A tryptophan on a helix is the most distinctive residue of this site on the target, an exonuclease domain-containing protein from Gammaproteobacteria. The binder is an 84-residue minibinder. All structures and changes in binding described here come from computation, not from experiment.

Target sequence: MYNFIDVEASGFGAGSYPIEVGVAMASGQMHCTLIRPEDDWVHWNEDAAAIHGIPRDILLVKGKSALKVAMLLNEWLDGETVYSDAWGNDSCWLAMLYEEASIRQRFKIDSVVSLMSQQQMAQWHQKKNSVIQNMQLQRHRASSDALILQTTLTELQSQ

Starting binder sequence: HRRLRLSPSEAERVREAARELIAAQSPEAVLKAVYNALFEQAEDGTYGRPWIRFHRRVKAAADRGEATSETLRRLVEELIREMQ

Computed backbone of the complex, before any changes:
Amino acid sequence: MYNFIDVEASGFGAGSYPIEVGVAMASGQMHCTLIRPEDDWVHWNEDAAAIHGIPRDILLVKGKSALKVAMLLNEWLDGETVYSDAWGNDSCWLAMLYEEASIRQRFKIDSVVSLMSQQQMAQWHQKKNSVIQNMQLQRHRASSDALILQTTLTELQSQ
Amino acid sequence: HRRLRLSPSEAERVREAARELIAAQSPEAVLKAVYNALFEQAEDGTYGRPWIRFHRRVKAAADRGEATSETLRRLVEELIREMQ
Repeated sequence: MYNFIDVEASGFGAGSYPIEVGVAMASGQMHCTLIRPEDDWVHWNEDAAAIHGIPRDILLVKGKSALKVAMLLNEWLDGETVYSDAWGNDSCWLAMLYEEASIRQRFKIDSVVSLMSQQQMAQWHQKKNSVIQNMQLQRHRASSDALILQTTLTELQSQ
Repeated sequence: HRRLRLSPSEAERVREAARELIAAQSPEAVLKAVYNALFEQAEDGTYGRPWIRFHRRVKAAADRGEATSETLRRLVEELIREMQ
């Protein structure tokens, strides 16, 4: 069992920033937290907002500071590796979080591809879609999406 | 906390980690190789604004279809310069 992370953002592209992070721990614990946007984090993609369903004003009221989120992630994942299926985006969004928090990221983020054979990689998207269909009522939260990734890998590795 | 500064030997490890991936014109693979090389070097944290800018510049070049070996090599050298 592996640790998985999913990061939701204000959108894609230049200027995007993280707004929610979810972790599915190898232990079975689940964590999810909203991230309060910094004053200079002003990017907002309406199509992305329609998907994640989190208005920016909710992030400003309910989100935890970048420092608090970075400290929580360090507490949960200290010395561990966490895996992602969107490494390019998630690694950059975490880097933005830790730059604002001004503390060291105490865990590594890697691509789920590093855990798979070529045959498993070829099956990844089909298996993920199957898992999503089975968990459809739990979508649109970062912790639910992290669990979907973890479940997908587990099913591929048990065949 | 203190921003990472690369020694000459650390800079060379970053170049070496990226060398074949630059030749292959594989921008996401270059990003990951550089990320891993920086993570292995840092005790205090590796992910300052130089790496964020590098990441975004590589993705921007890739999105425009401009992630040539020449462009990727230049961006890696710019990152190294900013971190020294």

In the starting model, L31, K32 and Y35 of the binder's second helix gather around that tryptophan, target W87, while binder F39 lies against target F107 and K108. The binder's third helix sets R49, I52 and H55 along the target's helical stretch from G88 to E100. Each mutant is made from and compared with the parent sequence, meaning the best design up to that point.

## Mutant 1: R3S/Q25E/H55Q

R3S/Q25E/H55Q is predicted to be strongly deleterious. In the parent, binder R3 forms a salt bridge with target E99, and binder H55 rests on target G88 and C92 while hydrogen bonding to the G88 backbone. Binder Q25 has no steady partner. The mutant cannot be placed reliably on the target; disruption at position 3 or 55 is plausible, but the swaps cannot be separated.

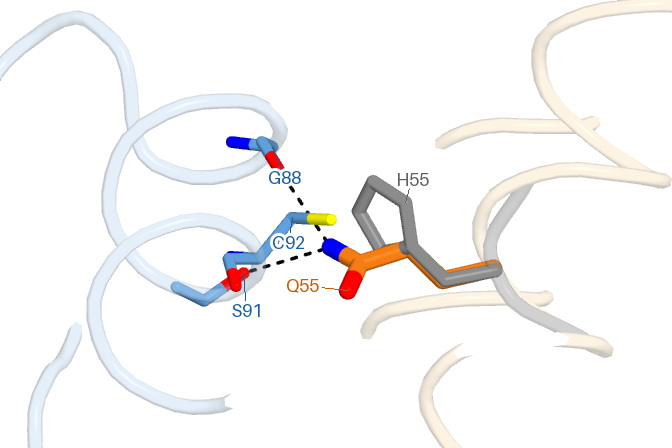
Binder swap H55Q near target G88, S91 and C92, with the old side chain in gray, the new one in orange and target residues in blue. In every panel, a dashed line is a polar contact in that particular model; only those that persist from model to model count as bonds in the text.

## Mutant 2: Y35W/N36W/F39Q

With Y35W/N36W/F39Q, computed binding goes down sharply. Binder Y35 originally contacts target W87 and I109 and hydrogen bonds to Q105, binder F39 covers target F107 and K108, and binder N36 grazes that same lysine. No dependable complex emerges, so it is unclear whether the added bulk or the loss of the phenylalanine ring is responsible.

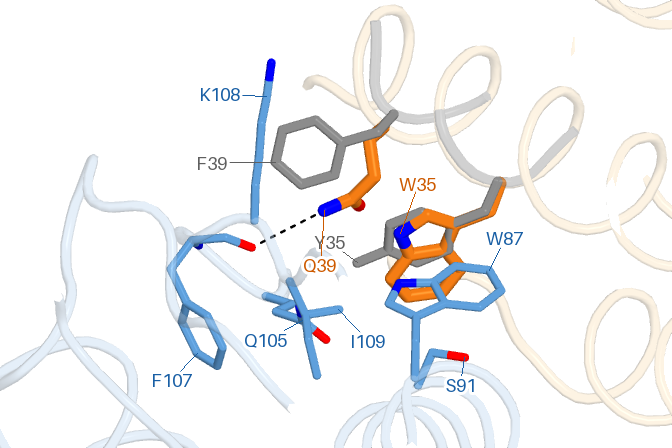
Binder swaps Y35W/F39Q with target W87, Q105, F107, K108 and I109.

## Mutant 3: E28N/L31M/A42E

The combination E28N/L31M/A42E is predicted to be deleterious. Binder M31 packs against target W87 as the leucine does, position 42 still only brushes target R104, and binder W51 gains contact with the target tryptophan. Binder N28, however, gives up the glutamate's faint contact with target W87 and G88. These small shifts do not single out a cause.

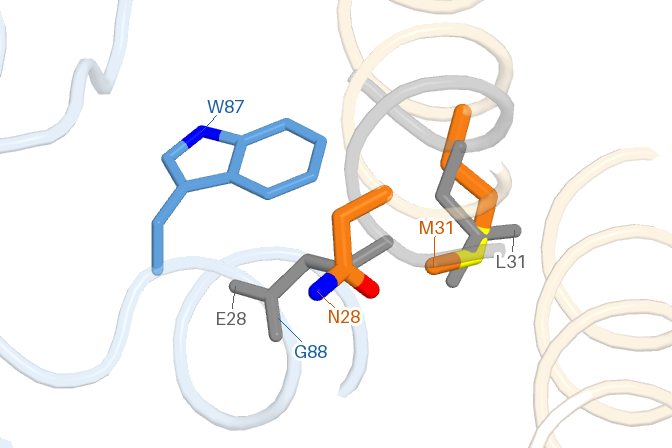
Binder swaps E28N/L31M beside target W87 and G88.

## Mutant 4: F39M/E43D/I52R

Computed binding goes down for F39M/E43D/I52R. Binder R52 keeps the packing on target A95 and M96 and adds a salt bridge to E99, while binder D43 gains a backbone hydrogen bond with target R104. Against this, binder M39 leaves target F107 and K108 for Q105, binder R49 loses target E100, and binder H55 loses its hydrogen bond to target G88. The losses apparently outweigh the new polar contacts.

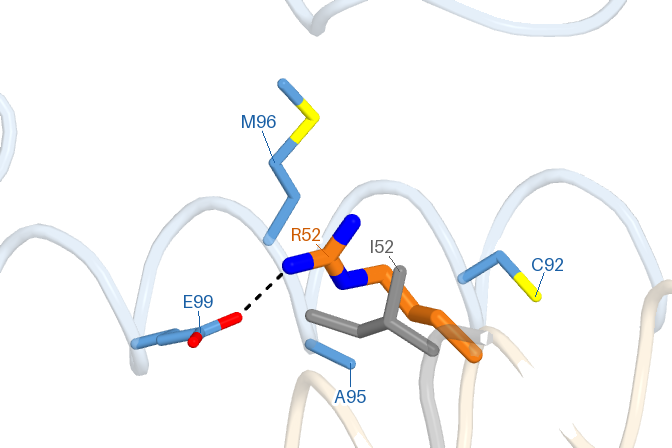
Binder swap I52R with target C92, A95, M96 and E99.

## Mutant 5: H1S

H1S is predicted to be neutral, and the parent sequence is retained. The binder's terminal histidine leans on target S102, which serine scarcely reaches. That contact seems to contribute little, as is common at a flexible chain end.

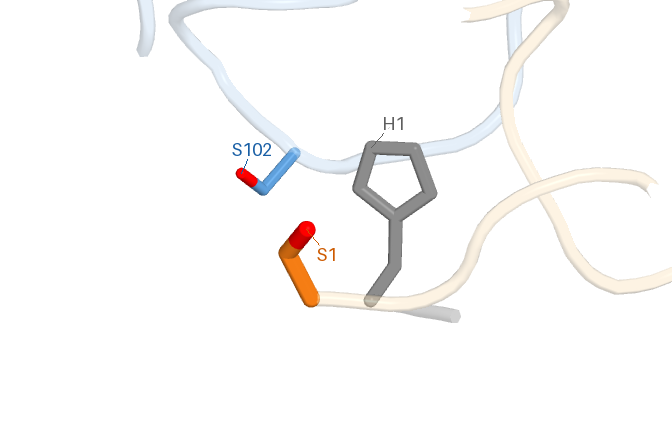
Binder swap H1S near target S102, with the old binder superimposed on the new pose.

## Mutant 6: K32R/Y47F/W51F

K32R/Y47F/W51F leaves computed binding essentially unchanged and is not carried forward. Binder R32 preserves the packing on target W87 and the salt bridge to D110, and also reaches S111, suggesting that either long, positive side chain can serve here. Binder positions 47 and 51 make marginal contact at most, before or after. Elsewhere, binder H55 gains a hydrogen bond to target S91, while binder R49 loses its bridge to target E100.

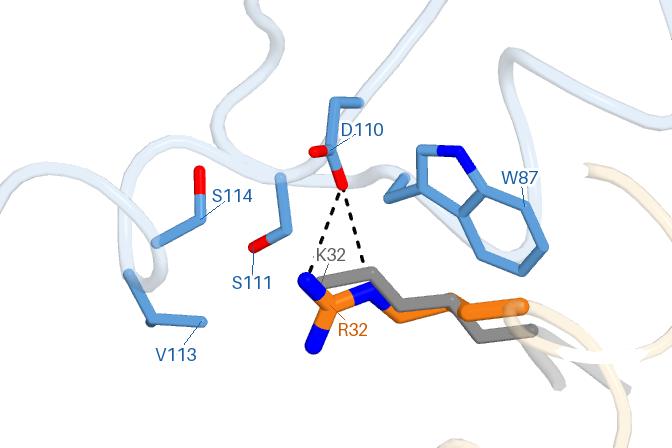
Binder swap K32R with target W87, D110 and S111.

## Mutant 7: E28N

On its own, E28N is predicted to be deleterious. Binder E28 only skims target W87 and G88, but the shorter, uncharged asparagine holds no steady contact at all, and the bridge from binder R49 to target E100 disappears. This swap could therefore account for the result of mutant 3.

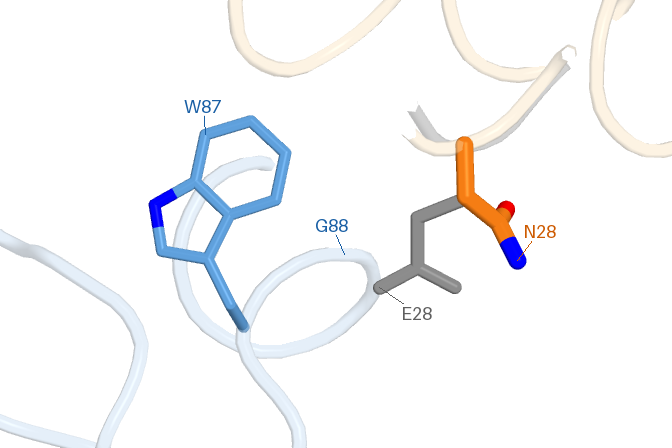
Binder swap E28N beside target W87 and G88.

## Mutant 8: F39E/D44Y/W51F

For F39E/D44Y/W51F, computed binding goes down steeply, and the model settles on no convincing complex. Binder D44 and W51 have only glancing contacts in the parent, and W51F also occurs in the neutral mutant 6. Suspicion thus falls on F39E, which puts a carboxylate in place of the ring lying against target F107 and K108, although this swap is not isolated.

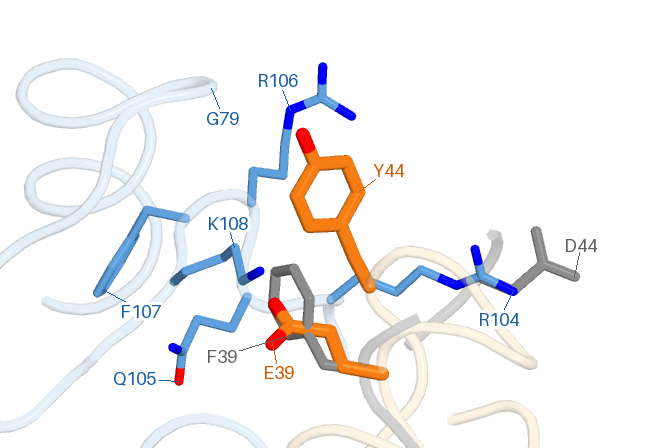
Binder swaps F39E/D44Y with target R104, Q105, R106, F107 and K108.

## Mutant 9: F39V

The single swap F39V is predicted to be deleterious. Valine loses target F107 and hardly reaches K108, and binder R49 again parts from target E100. Hydrophobic character alone appears insufficient at binder position 39, where the reach and flat face of phenylalanine probably matter.

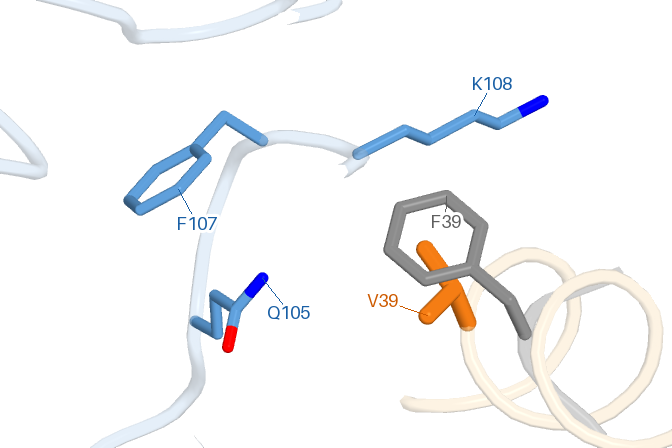
Binder swap F39V with target Q105, F107 and K108.

## Mutant 10: Y35W

On its own, Y35W is predicted to be beneficial, and this mutant becomes the parent sequence. Binder W35 forfeits the hydrogen bond to target Q105, but keeps target W87 and I109 and adds K108. Binder E28 now packs against target W87, and binder F39 gains a backbone hydrogen bond with target R104. The broader ring seems to fill this patch better, which points to the accompanying swaps as the difficulty in mutant 2.

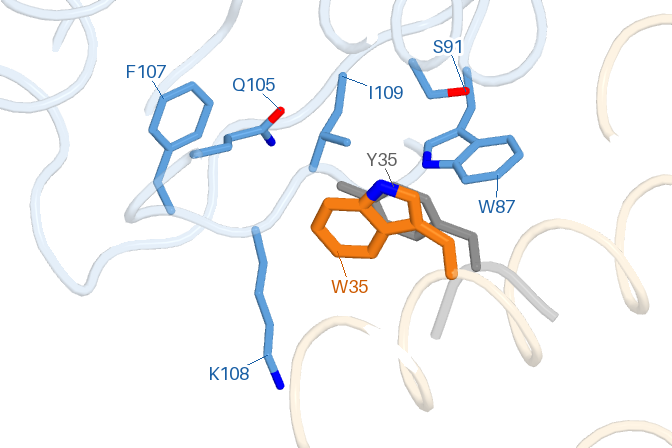
Binder swap Y35W with target W87, Q105, K108 and I109.

## Mutant 11: R49E

Computed binding goes down with R49E. Binder R49 lies along target E99 and forms a salt bridge with it, whereas glutamate brings a like charge close, probably turning attraction into repulsion. Binder E28 also loses its packing on target W87, and a new hydrogen bond from binder H1 to target S102 does not compensate.

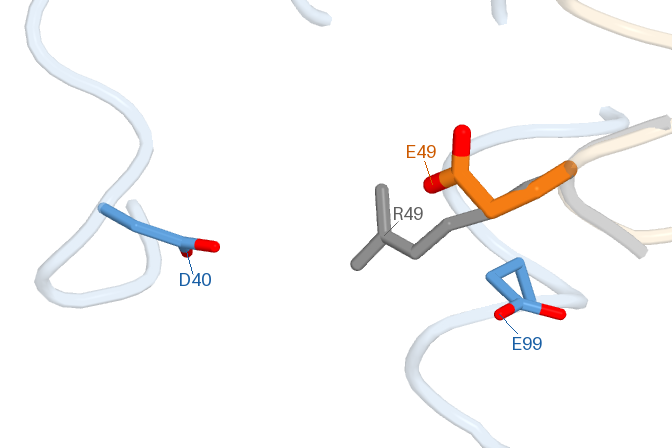
Binder swap R49E with target D40 and E99.

## Mutant 12: E28L

E28L is predicted to be deleterious. Leucine sits against target W87 just as glutamate does, so the contacts do not explain the decline. The charge or hydrogen-bonding capacity of binder E28 may supply something that packing alone cannot.

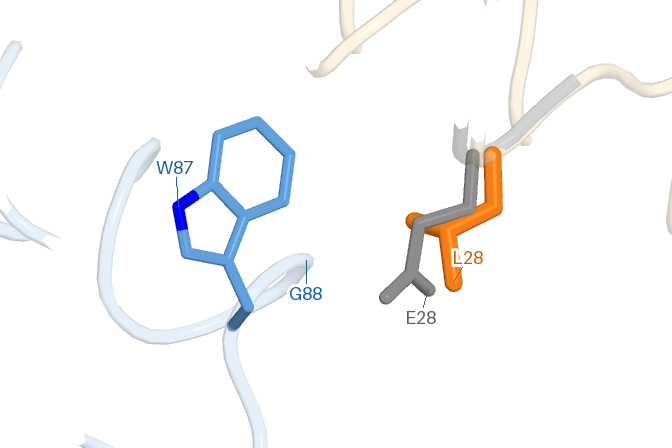
Binder swap E28L beside target W87 and G88.

## Mutant 13: E28N/L31G/W35Y

With E28N/L31G/W35Y, computed binding goes down by a wide margin. All three swaps reduce the side chains around target W87: binder N28 disengages, G31 retains only a trace of contact, and Y35 returns to its starting contacts. Binder F39, T46 and R49 also lose interactions with target R104, I103 and E99, respectively. Thinning this cluster may loosen the wider interface, though each swap's share is unknown.

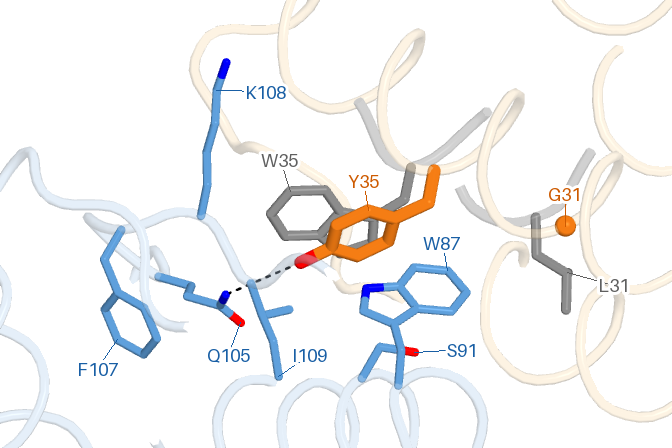
Binder swaps L31G/W35Y with target W87, Q105, K108 and I109.

## Mutant 14: K32Y

K32Y is predicted to be strongly deleterious. Tyrosine still meets target W87 and D110, but a hydrogen bond replaces the salt bridge to the aspartate. Binder E28 and H55 lose packing on target W87 and G88, respectively, and binder F39 loses its backbone hydrogen bond with target R104. Given the tolerance of arginine in mutant 6, this suggests that binder position 32 needs a positive charge on a flexible stem.

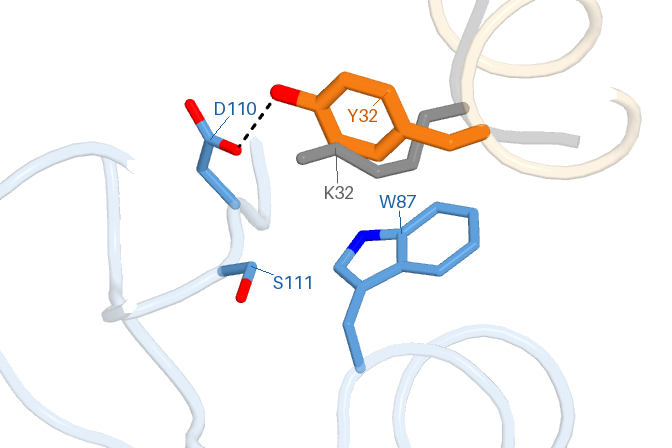
Binder swap K32Y with target W87, D110 and S111.

## Mutant 15: E28N

When E28N is made in the parent carrying W35, computed binding goes down sharply. Asparagine again finds no steady partner. The penalty exceeds that in mutant 7, perhaps because binder E28 now packs against target W87 and has more to lose.

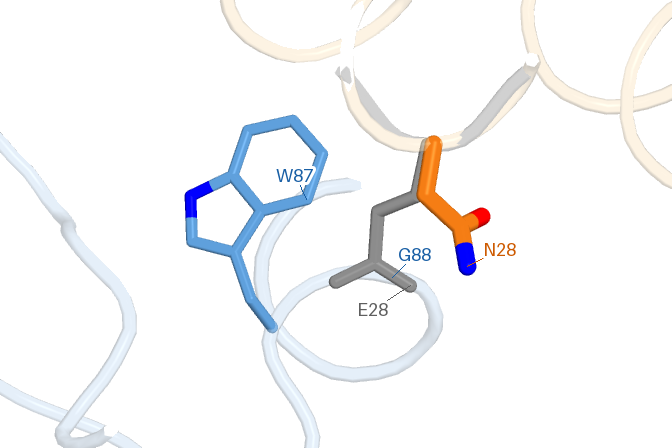
Binder swap E28N near target W87 and G88.

## Mutant 16: W51Y/H55N/K59F

With W51Y/H55N/K59F, computed binding goes up markedly, and all three swaps enter the parent sequence. Where binder W51 merely grazes target A95, Y51 packs against target S91 and A95 and hydrogen bonds to the serine. Binder N55 keeps the hydrogen bond to the target G88 backbone and the contact with C92, but no longer packs on the glycine. That role passes to binder F59, replacing a lysine that only brushes target N89.

Binder E28 also gains a hydrogen bond to the target G88 backbone, and binder I52 reaches target C92. Because glycine leaves the helix surface open, a flat ring beside a compact amide plausibly fits well, but no single swap can be credited.

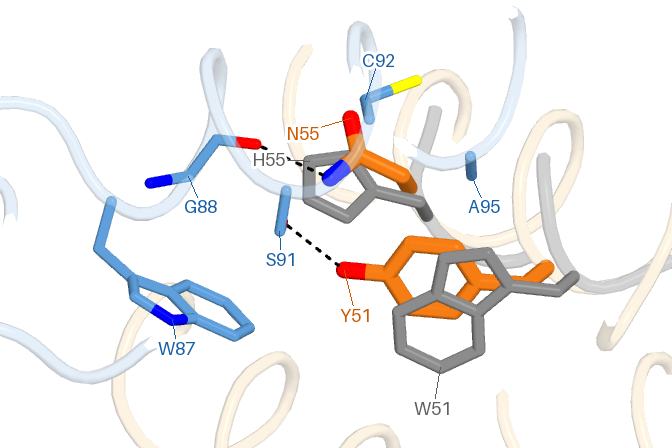
Binder swaps W51Y/H55N with target W87, G88, S91, C92 and A95.

## Mutant 17: N55L

N55L is predicted to be strongly deleterious and yields no reliable bound arrangement. Binder N55 touches target C92 and hydrogen bonds to the G88 backbone. Leucine is similar in size, but its side chain cannot form such a bond and would likely leave a polar backbone group covered without a partner.

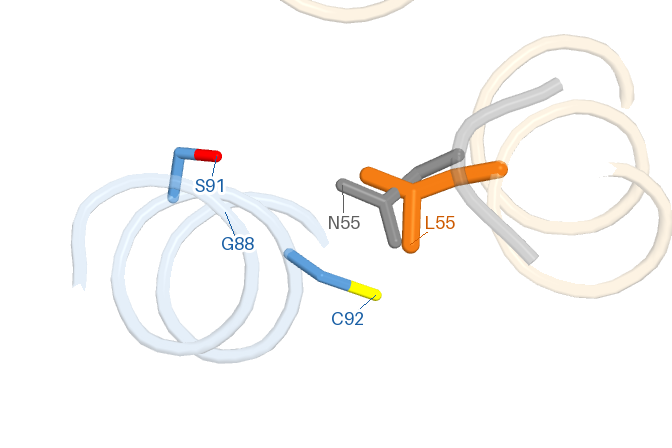
Binder swap N55L with target G88, S91 and C92.

## The resulting design

The best design overall is mutant 16, which carries Y35W/W51Y/H55N/K59F relative to the start. Its interface is modelled with confidence, and its predicted binding is far better than that of the starting design.

Final binder sequence: HRRLRLSPSEAERVREAARELIAAQSPEAVLKAVWNALFEQAEDGTYGRPYIRFNRRVFAAADRGEATSETLRRLVEELIREMQ

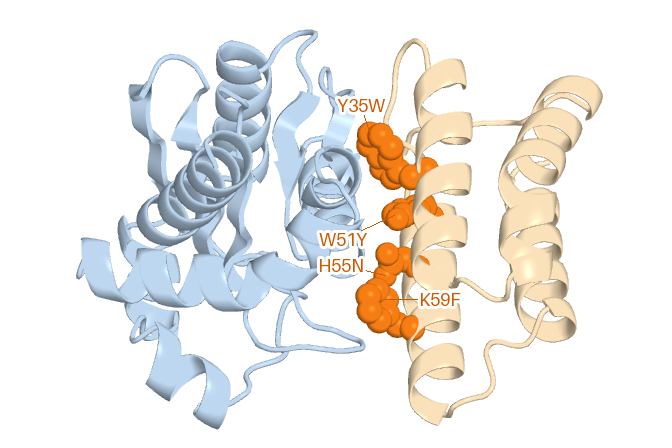
The whole final complex, with the target in pale blue, the binder in pale orange and side chains that differ from the start as orange spheres.

The predictions favor a second helix that surrounds target W87 and extends onto the neighboring strand. On the binder, this means a hydrophobic side chain at 31, lysine or perhaps arginine at 32 to pair with target D110, tryptophan at 35, and phenylalanine at 39 against target F107 and K108. Glutamate is preferred at 28, even where its contacts look slight. In the final model, binder E40, A42 and T46 also engage target K108, R104 and I103, respectively, though none is tested alone.

On the binder's third helix, the predictions favor arginine at 49 facing target E99 and E100, with isoleucine retained at 52 over target C92, A95 and M96. They also favor, as a set, tyrosine at 51 for target S91, asparagine at 55 for the target G88 backbone, and phenylalanine at 59 over that glycine. The binder changes to avoid are asparagine or leucine at 28, an uncharged ring at 32, smaller or nonaromatic residues at 39, a negative charge at 49, and a side chain unable to hydrogen bond at 55.